# Mutating a helical minibinder against 8-oxo-dGTP diphosphatase

The starting design is a 64-residue minibinder with three helices, set against 8-oxo-dGTP diphosphatase. All structures and outcomes here are predicted by computation, not measured.

Target: MARWEPVQTERASESEQTERRDPKVVVGAAIIADGRVLACARSAPPEVAGMWEFPGGKVEPGESETAALVRECAEELAVRVEIGDRVGRNVRMAHGRSVLKVYAARLLHGDRPKALEHSALRWLSAAELDTVTWLPADAPIVAALRPLLLAD

Starting binder: QSSSESRYARRLIGLLEWIKSNDIDLAENIREEAENSSPAEAFRQVLMELLIEFEEDQRRRRRR

The predicted pose of the binder on its target:
């Protein structure tokens, strides 16, 4: 039997009711090979050019998180990937409209990443993670990633 | 003053137009983030993240 939830019961004040009922999901791929993760330097916009991130993007309507990661890796790097476990926890984006979810990933079929949209690509060991400036939202993910890279 | 200032201003206007067209309440987003950090850091972080989203949206449209 379906339970209809009375809409009005949880309504506090009129300004409170609009908060984060439908957070958008942004996915990122921590592509790992030989104890190193692929970091990607943004080329744009100028304000963040040269800061580093995991490849990825928004999940589109009707698309799974895994499908979005496979699509984004193909578009940004020309690689096919297998998606593994989550890295770290969900990261609420500072603008509050999205949550970042990063997954471990591995390259398939001997594919090699190409910088189709980024200004540079680097394979970073655990010791090298702090040698680049990461986007602020990625900092908790980088911290969670470090022990994974050490375990190989 | 310089061409870099003009280009920066045009990009900021573009961002503000995009924010408006997507019904984003910039002041509310900054206020909410400032609860977790300082107002200056919240302002910087929120705008930086919106700029990134704006750029990705522009890129996505070009791919079509």
């Amino acid at each position: 039997m379906a339970r209809w939830e009375p809409v009005q019961t949880e309504r506090a004040s009129e300004s409170e009711q609009t908060e984060r009922r439908d957070p958008k999901v942004v996915v990122g791929a921590a592509i790992i090979a030989d104890g190193r993760v692929l970091a990607c330097a943004r080329s744009a916009p100028p304000e963040v050019a040269g800061m580093w991130e995991f490849p990825g993007g928004k999940v589109e309507p009707g698309e799974s998180e895994t499908a979005a990661l496979v699509r984004e890796c193909a578009e940004e790097l020309a690689v096919r990937v297998e998606i593994g476990d989550r890295v770290g926890r969900n990261v609420r984006m500072a603008h509050g409209r999205s949550v970042l979810k990063v997954y471990a990933a591995r390259l398939l079929h001997g594919d090699r990443p190409k910088a189709l949209e980024h200004s540079a690509l680097r394979w970073l060991s655990a010791a090298e993670l702090d040698t680049v400036t990461w986007l602020p939202a990625d900092a908790p993910i980088v911290a969670a990633l470090r022990p994974l890279l050490l375990a190989d | 003053q310089s061409s870099s200032e003009s280009r920066y201003a045009r990009r900021l206007i573009g961002l503000l137009e995009w924010i408006k067209s997507n019904d984003i309440d910039l002041a509310e987003n900054i206020r909410e983030e400032a609860e977790n950090s300082s107002p200056a850091e919240a302002f910087r972080q929120v705008l930086m993240e919106l700029l990134i989203e704006f750029e990705e949206d522009q890129r996505r449209r070009r791919r079509r």

Binder helix 3 makes most of the contacts. Its E49 hydrogen-bonds to the backbone of target A94 and H95, in a loop that helix 2 also touches. Binder M48 and I52 lie against target V48, while E53, R60 and R63 form salt bridges with target K58, E60 and E117, respectively.

Mutation positions refer to the binder. Each variant is compared with the parent sequence, the best design up to that point, and its mutations are kept only if it is predicted to do better.

## E to M at position 33

E to M at position 33 is predicted to leave binding unchanged. Both side chains reach from helix 2 to target A94, so this contact seems not to need a charge. Binder E49 loses its contacts with target H95 at no apparent cost.

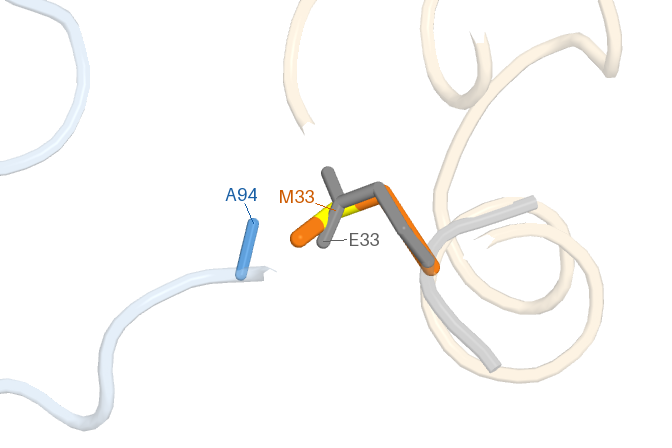
E to M at position 33 beside target A94, with the old binder overlaid on the new pose: old side chain gray, new orange, target blue. Here and below, any dashes link polar atoms that lie close in one sampled model; only those that persist from model to model count as bonds in the text.

## E to K at position 33

E to K at position 33 is expected to neither help nor hurt. Lysine also rests on target A94, and binder E49 again lets go of target H95. Even reversing the charge appears tolerable.

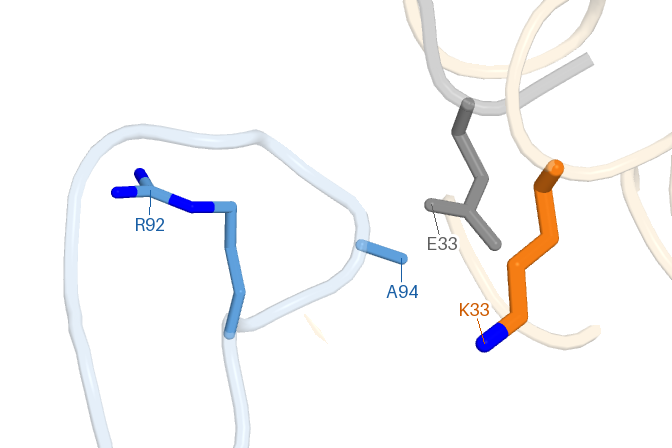
E to K at position 33, with target R92 and A94.

## Y to H at position 8

Predicted binding holds steady with Y to H at position 8. This loop tyrosine lies against target E47, which the smaller histidine only grazes, suggesting the contact contributes little.

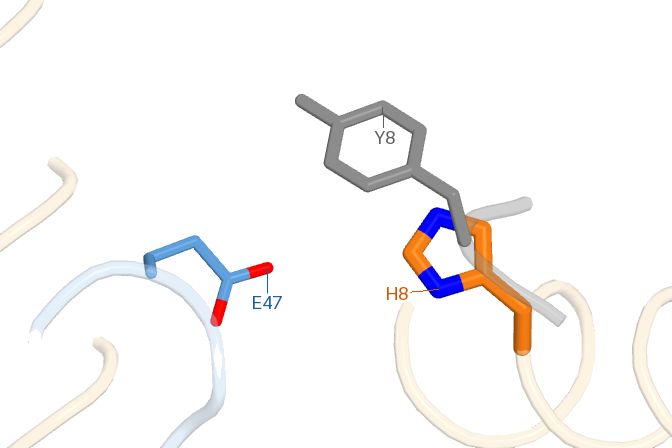
Y to H at position 8, with target E47.

## E to Y at position 55

E to Y at position 55 is predicted to stabilize the complex and joins the parent sequence. The helix 3 glutamate touches only target P45, whereas tyrosine covers A44 too. An aromatic ring probably suits this small nonpolar patch better than a carboxylate.

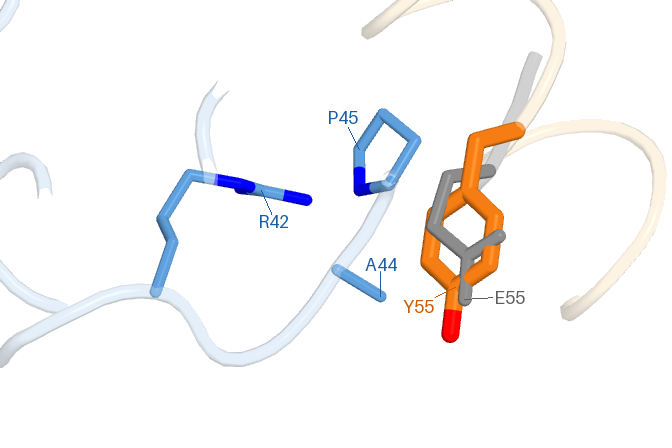
E to Y at position 55, with target R42, A44 and P45.

## M to Q at position 48

M to Q at position 48 makes no predicted difference. Methionine spans target V48 and P136, while the more polar glutamine keeps only V48, apparently enough here.

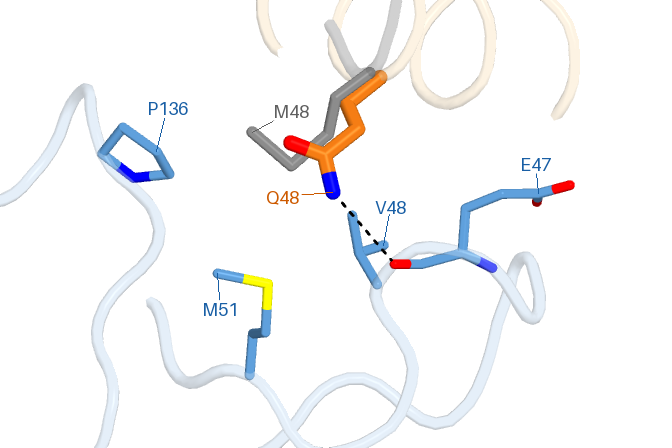
M to Q at position 48, with target V48, M51 and P136.

## N to I at position 22

N to I at position 22, in helix 1, leaves predicted stability about level. A glancing contact with target R97 disappears and the pose shifts. Binder L26 and N29 gain contacts with target H95 and G96, respectively, perhaps offsetting those lost by binder R11 and I24.

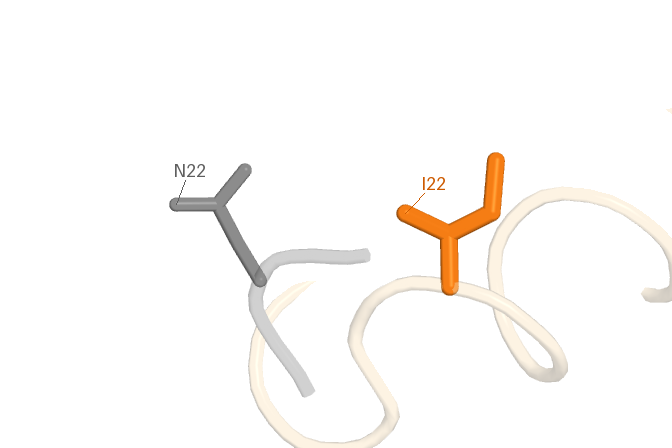
N to I at position 22, with the old binder overlaid on the new pose and no target residue close enough to draw.

## E to R at position 56

E to R at position 56 is predicted to diminish binding. The helix 3 glutamate forms a salt bridge with target R42, and arginine puts a positive charge there instead. It does pair with the target's E53, but this seemingly fails to make up for the repulsion.

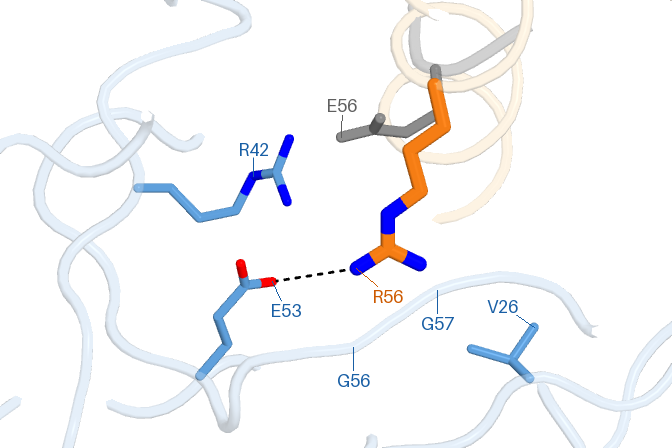
E to R at position 56, with target residues including R42 and E53.

## L to V at position 50

L to V at position 50 is expected to be neutral. The shorter side chain still reaches target H95. Nearby gains and losses may cancel: binder D57 pairs with target K58, while binder E49 loses its hydrogen bond to the target H95 backbone.

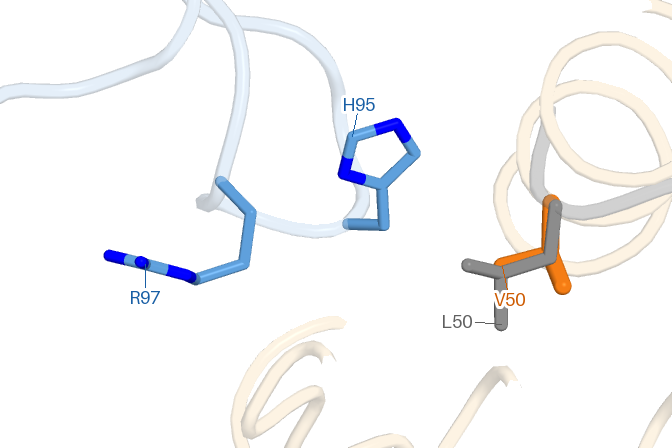
L to V at position 50, with target H95 and R97.

## N to P at position 29

N to P at position 29 is predicted to boost binding and is carried forward. Proline stays against target H95 but gives up asparagine's hydrogen bond to that residue's backbone. The contacts don't explain the gain, though proline may usefully stiffen this part of helix 2.

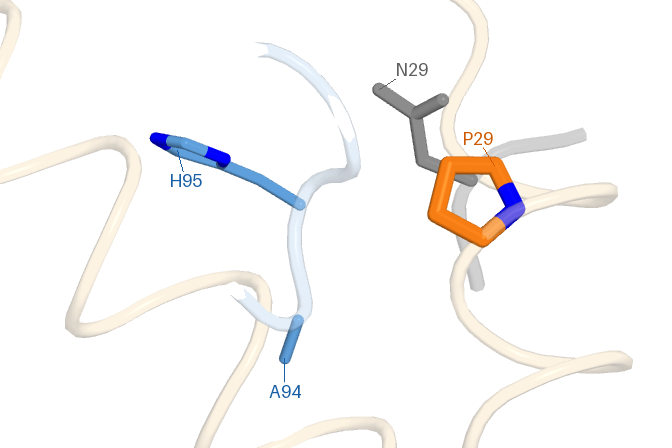
N to P at position 29, with target A94 and H95.

## R to S at position 11, V to S at position 46

Together, R to S at position 11 and V to S at position 46 are expected to hurt. Position 11 loses its contact with target P46 and its salt bridge with target E47. At position 46, valine covers target A94 and H95, but serine merely brushes H95. Either loss could be responsible.

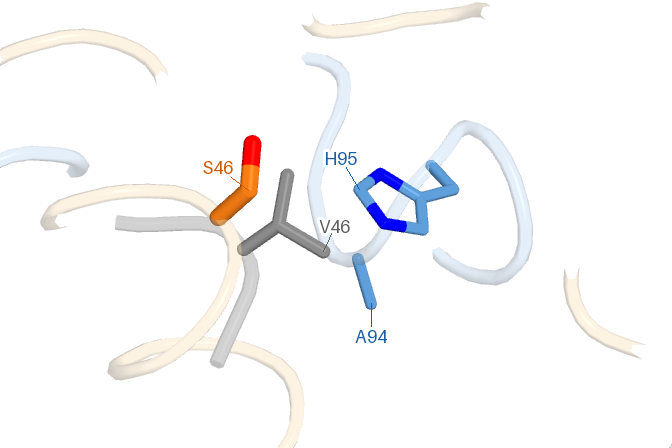
V to S at position 46, with target A94 and H95.

## M to Q at position 48, on the updated parent sequence

M to Q at position 48 again leaves predicted binding much the same. Methionine now touches target M51 as well as V48 and P136, yet glutamine manages with V48 alone.

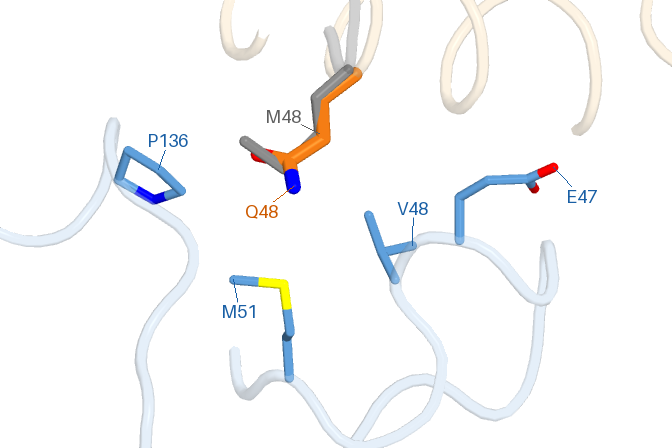
M to Q at position 48, with target E47, V48, M51 and P136.

## E to D at position 49

No clear change in stability is predicted for E to D at position 49. The shorter aspartate loses the hydrogen bond to the target H95 backbone, but keeps the one to A94 and still touches M93 and H95. That may be sufficient anchoring.

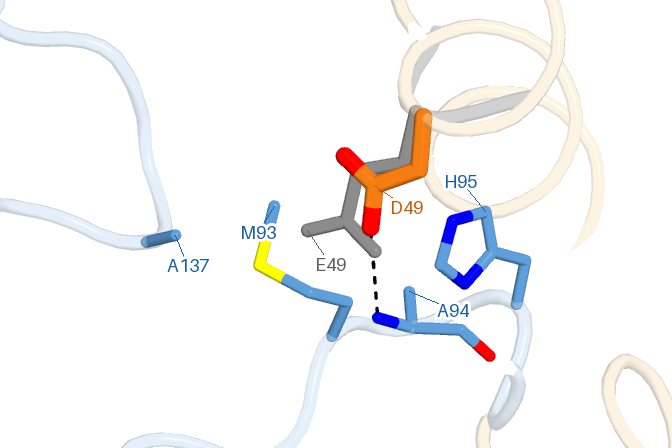
E to D at position 49, with target M93, A94, H95 and A137.

## L to A at position 51, R to K at position 59

L to A at position 51 with R to K at position 59 is predicted to stabilize the complex, and both are kept. Alanine retains target E47 but releases P45, which binder I52 now reaches. Lysine preserves arginine's salt bridge with target E117. Less bulk may let helix 3 settle better, but neither mutation is tested alone.

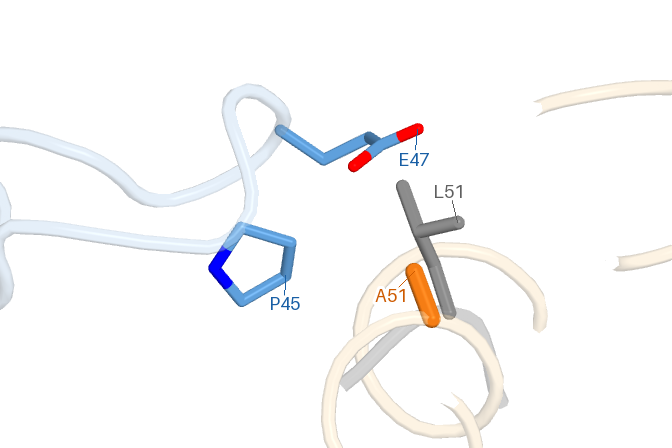
L to A at position 51, with target P45 and E47.

## R to F at position 11, L to E at position 12, Q to I at position 45

R to F at position 11, L to E at position 12 and Q to I at position 45 are collectively expected to help, and enter the parent sequence. Phenylalanine trades the target P46 contact and E47 salt bridge for packing against P45 and E47. Isoleucine keeps target P136 but loses A94. Position 12, previously without a steady contact, now puts a negative charge near target E47. Better nonpolar packing may outweigh that repulsion, though the credit cannot be divided.

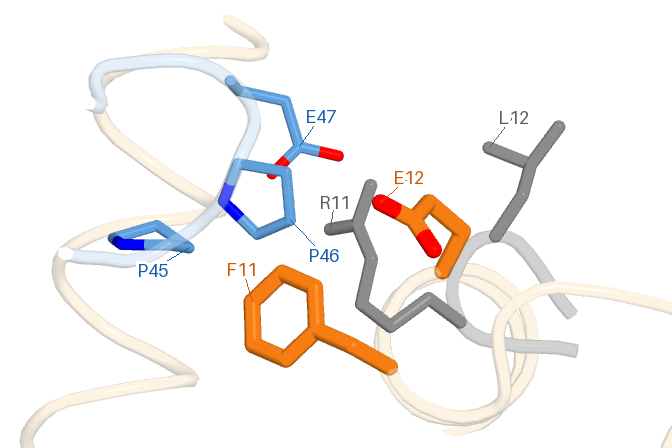
R to F at position 11 and L to E at position 12, with target P45, P46 and E47.

## S to L at position 2, R to T at position 7, L to M at position 47

Combining S to L at position 2, R to T at position 7 and L to M at position 47 has little predicted effect. None of these positions makes a steady target contact before or after, which probably explains why.

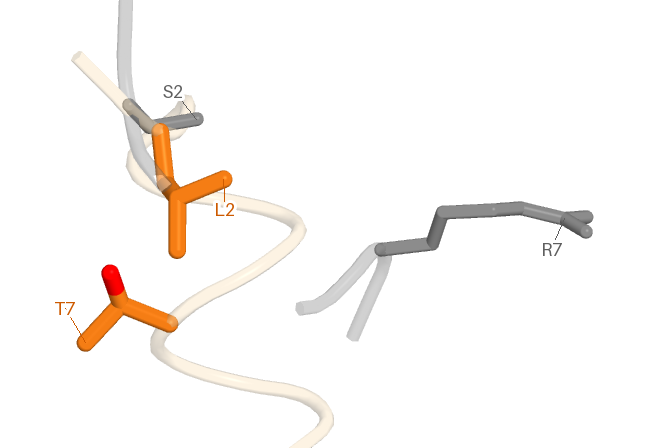
S to L at position 2 and R to T at position 7, with no target residue close enough to draw.

## E to N at position 12, E to I at position 33, M to V at position 48

E to N at position 12, E to I at position 33 and M to V at position 48 are together predicted to destabilize the complex severely. Asparagine removes the like charge near target E47, and isoleucine still touches target A94. Valine keeps target V48 but loses M51 and P136, while binder V46 and E49 lose target H95.

Glutamine at position 48 sheds the same M51 and P136 contacts harmlessly, so that loss alone is a poor explanation. Two beta-branched residues might disturb the helices, but no single cause is isolated.

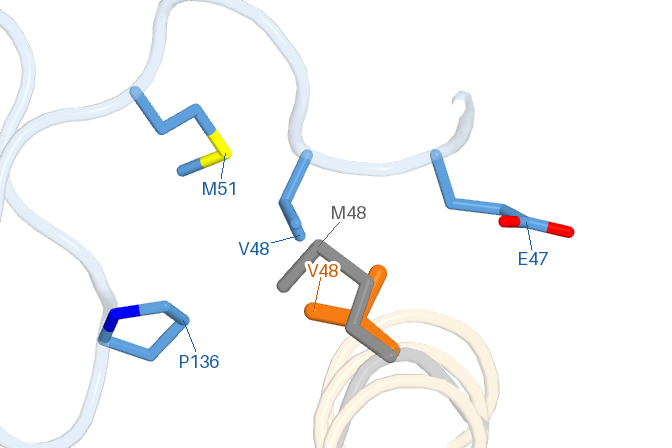
M to V at position 48, with target V48, M51 and P136.

## F to V at position 11, E to T at position 32, E to W at position 33

F to V at position 11, E to T at position 32 and E to W at position 33 are jointly predicted to diminish binding. Valine loses the ring's contacts with target P45 and E47, threonine loses a salt bridge with target R92, and tryptophan keeps target A94. The lost contacts are plausible causes, though tryptophan's bulk could also matter.

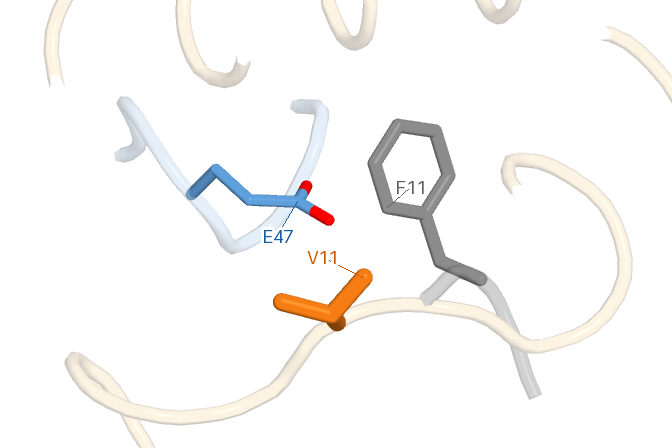
F to V at position 11 near target E47, with the old binder overlaid on the new pose.

## The final design and what the target wants

The best design carries F11, E12, P29, I45, A51, Y55 and K59. It is predicted to bind far better than the start, with a confidently modelled interface.

Final binder: QSSSESRYARFEIGLLEWIKSNDIDLAEPIREEAENSSPAEAFRIVLMELAIEFYEDQKRRRRR

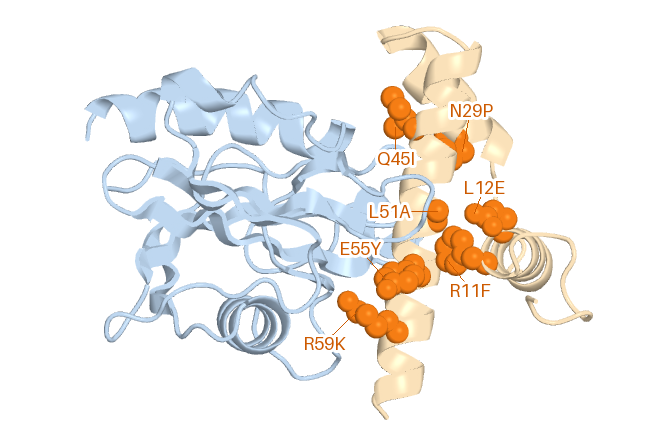
The final complex, target pale blue and binder pale orange, with side chains that differ from the start as orange spheres.

The predictions favor nonpolar cover for target A44 and P45, most clearly tyrosine at binder position 55. Phenylalanine at 11 and alanine at 51 fit alongside it, though each is supported only in combination.

Against the target's A94 and H95 loop, they favor proline at binder position 29. The design also retains a carboxylate at 49 for backbone hydrogen bonding and aliphatic side chains at 46 and 50. Binder I52 and M48 cover target V48, with glutamine tolerated at 48.

Among the charges, the predictions favor an acid at binder position 56, facing target R42. Binder E32 and E53 pair with target R92 and K58, respectively, and binder K59 and R63 with target E117.

Avoid arginine at binder position 56. Be cautious with small residues at 11, serine at 46, threonine at 32, bulky or beta-branched residues at 33 and valine at 48: each occurs in a combination predicted to hurt, although none is tested alone.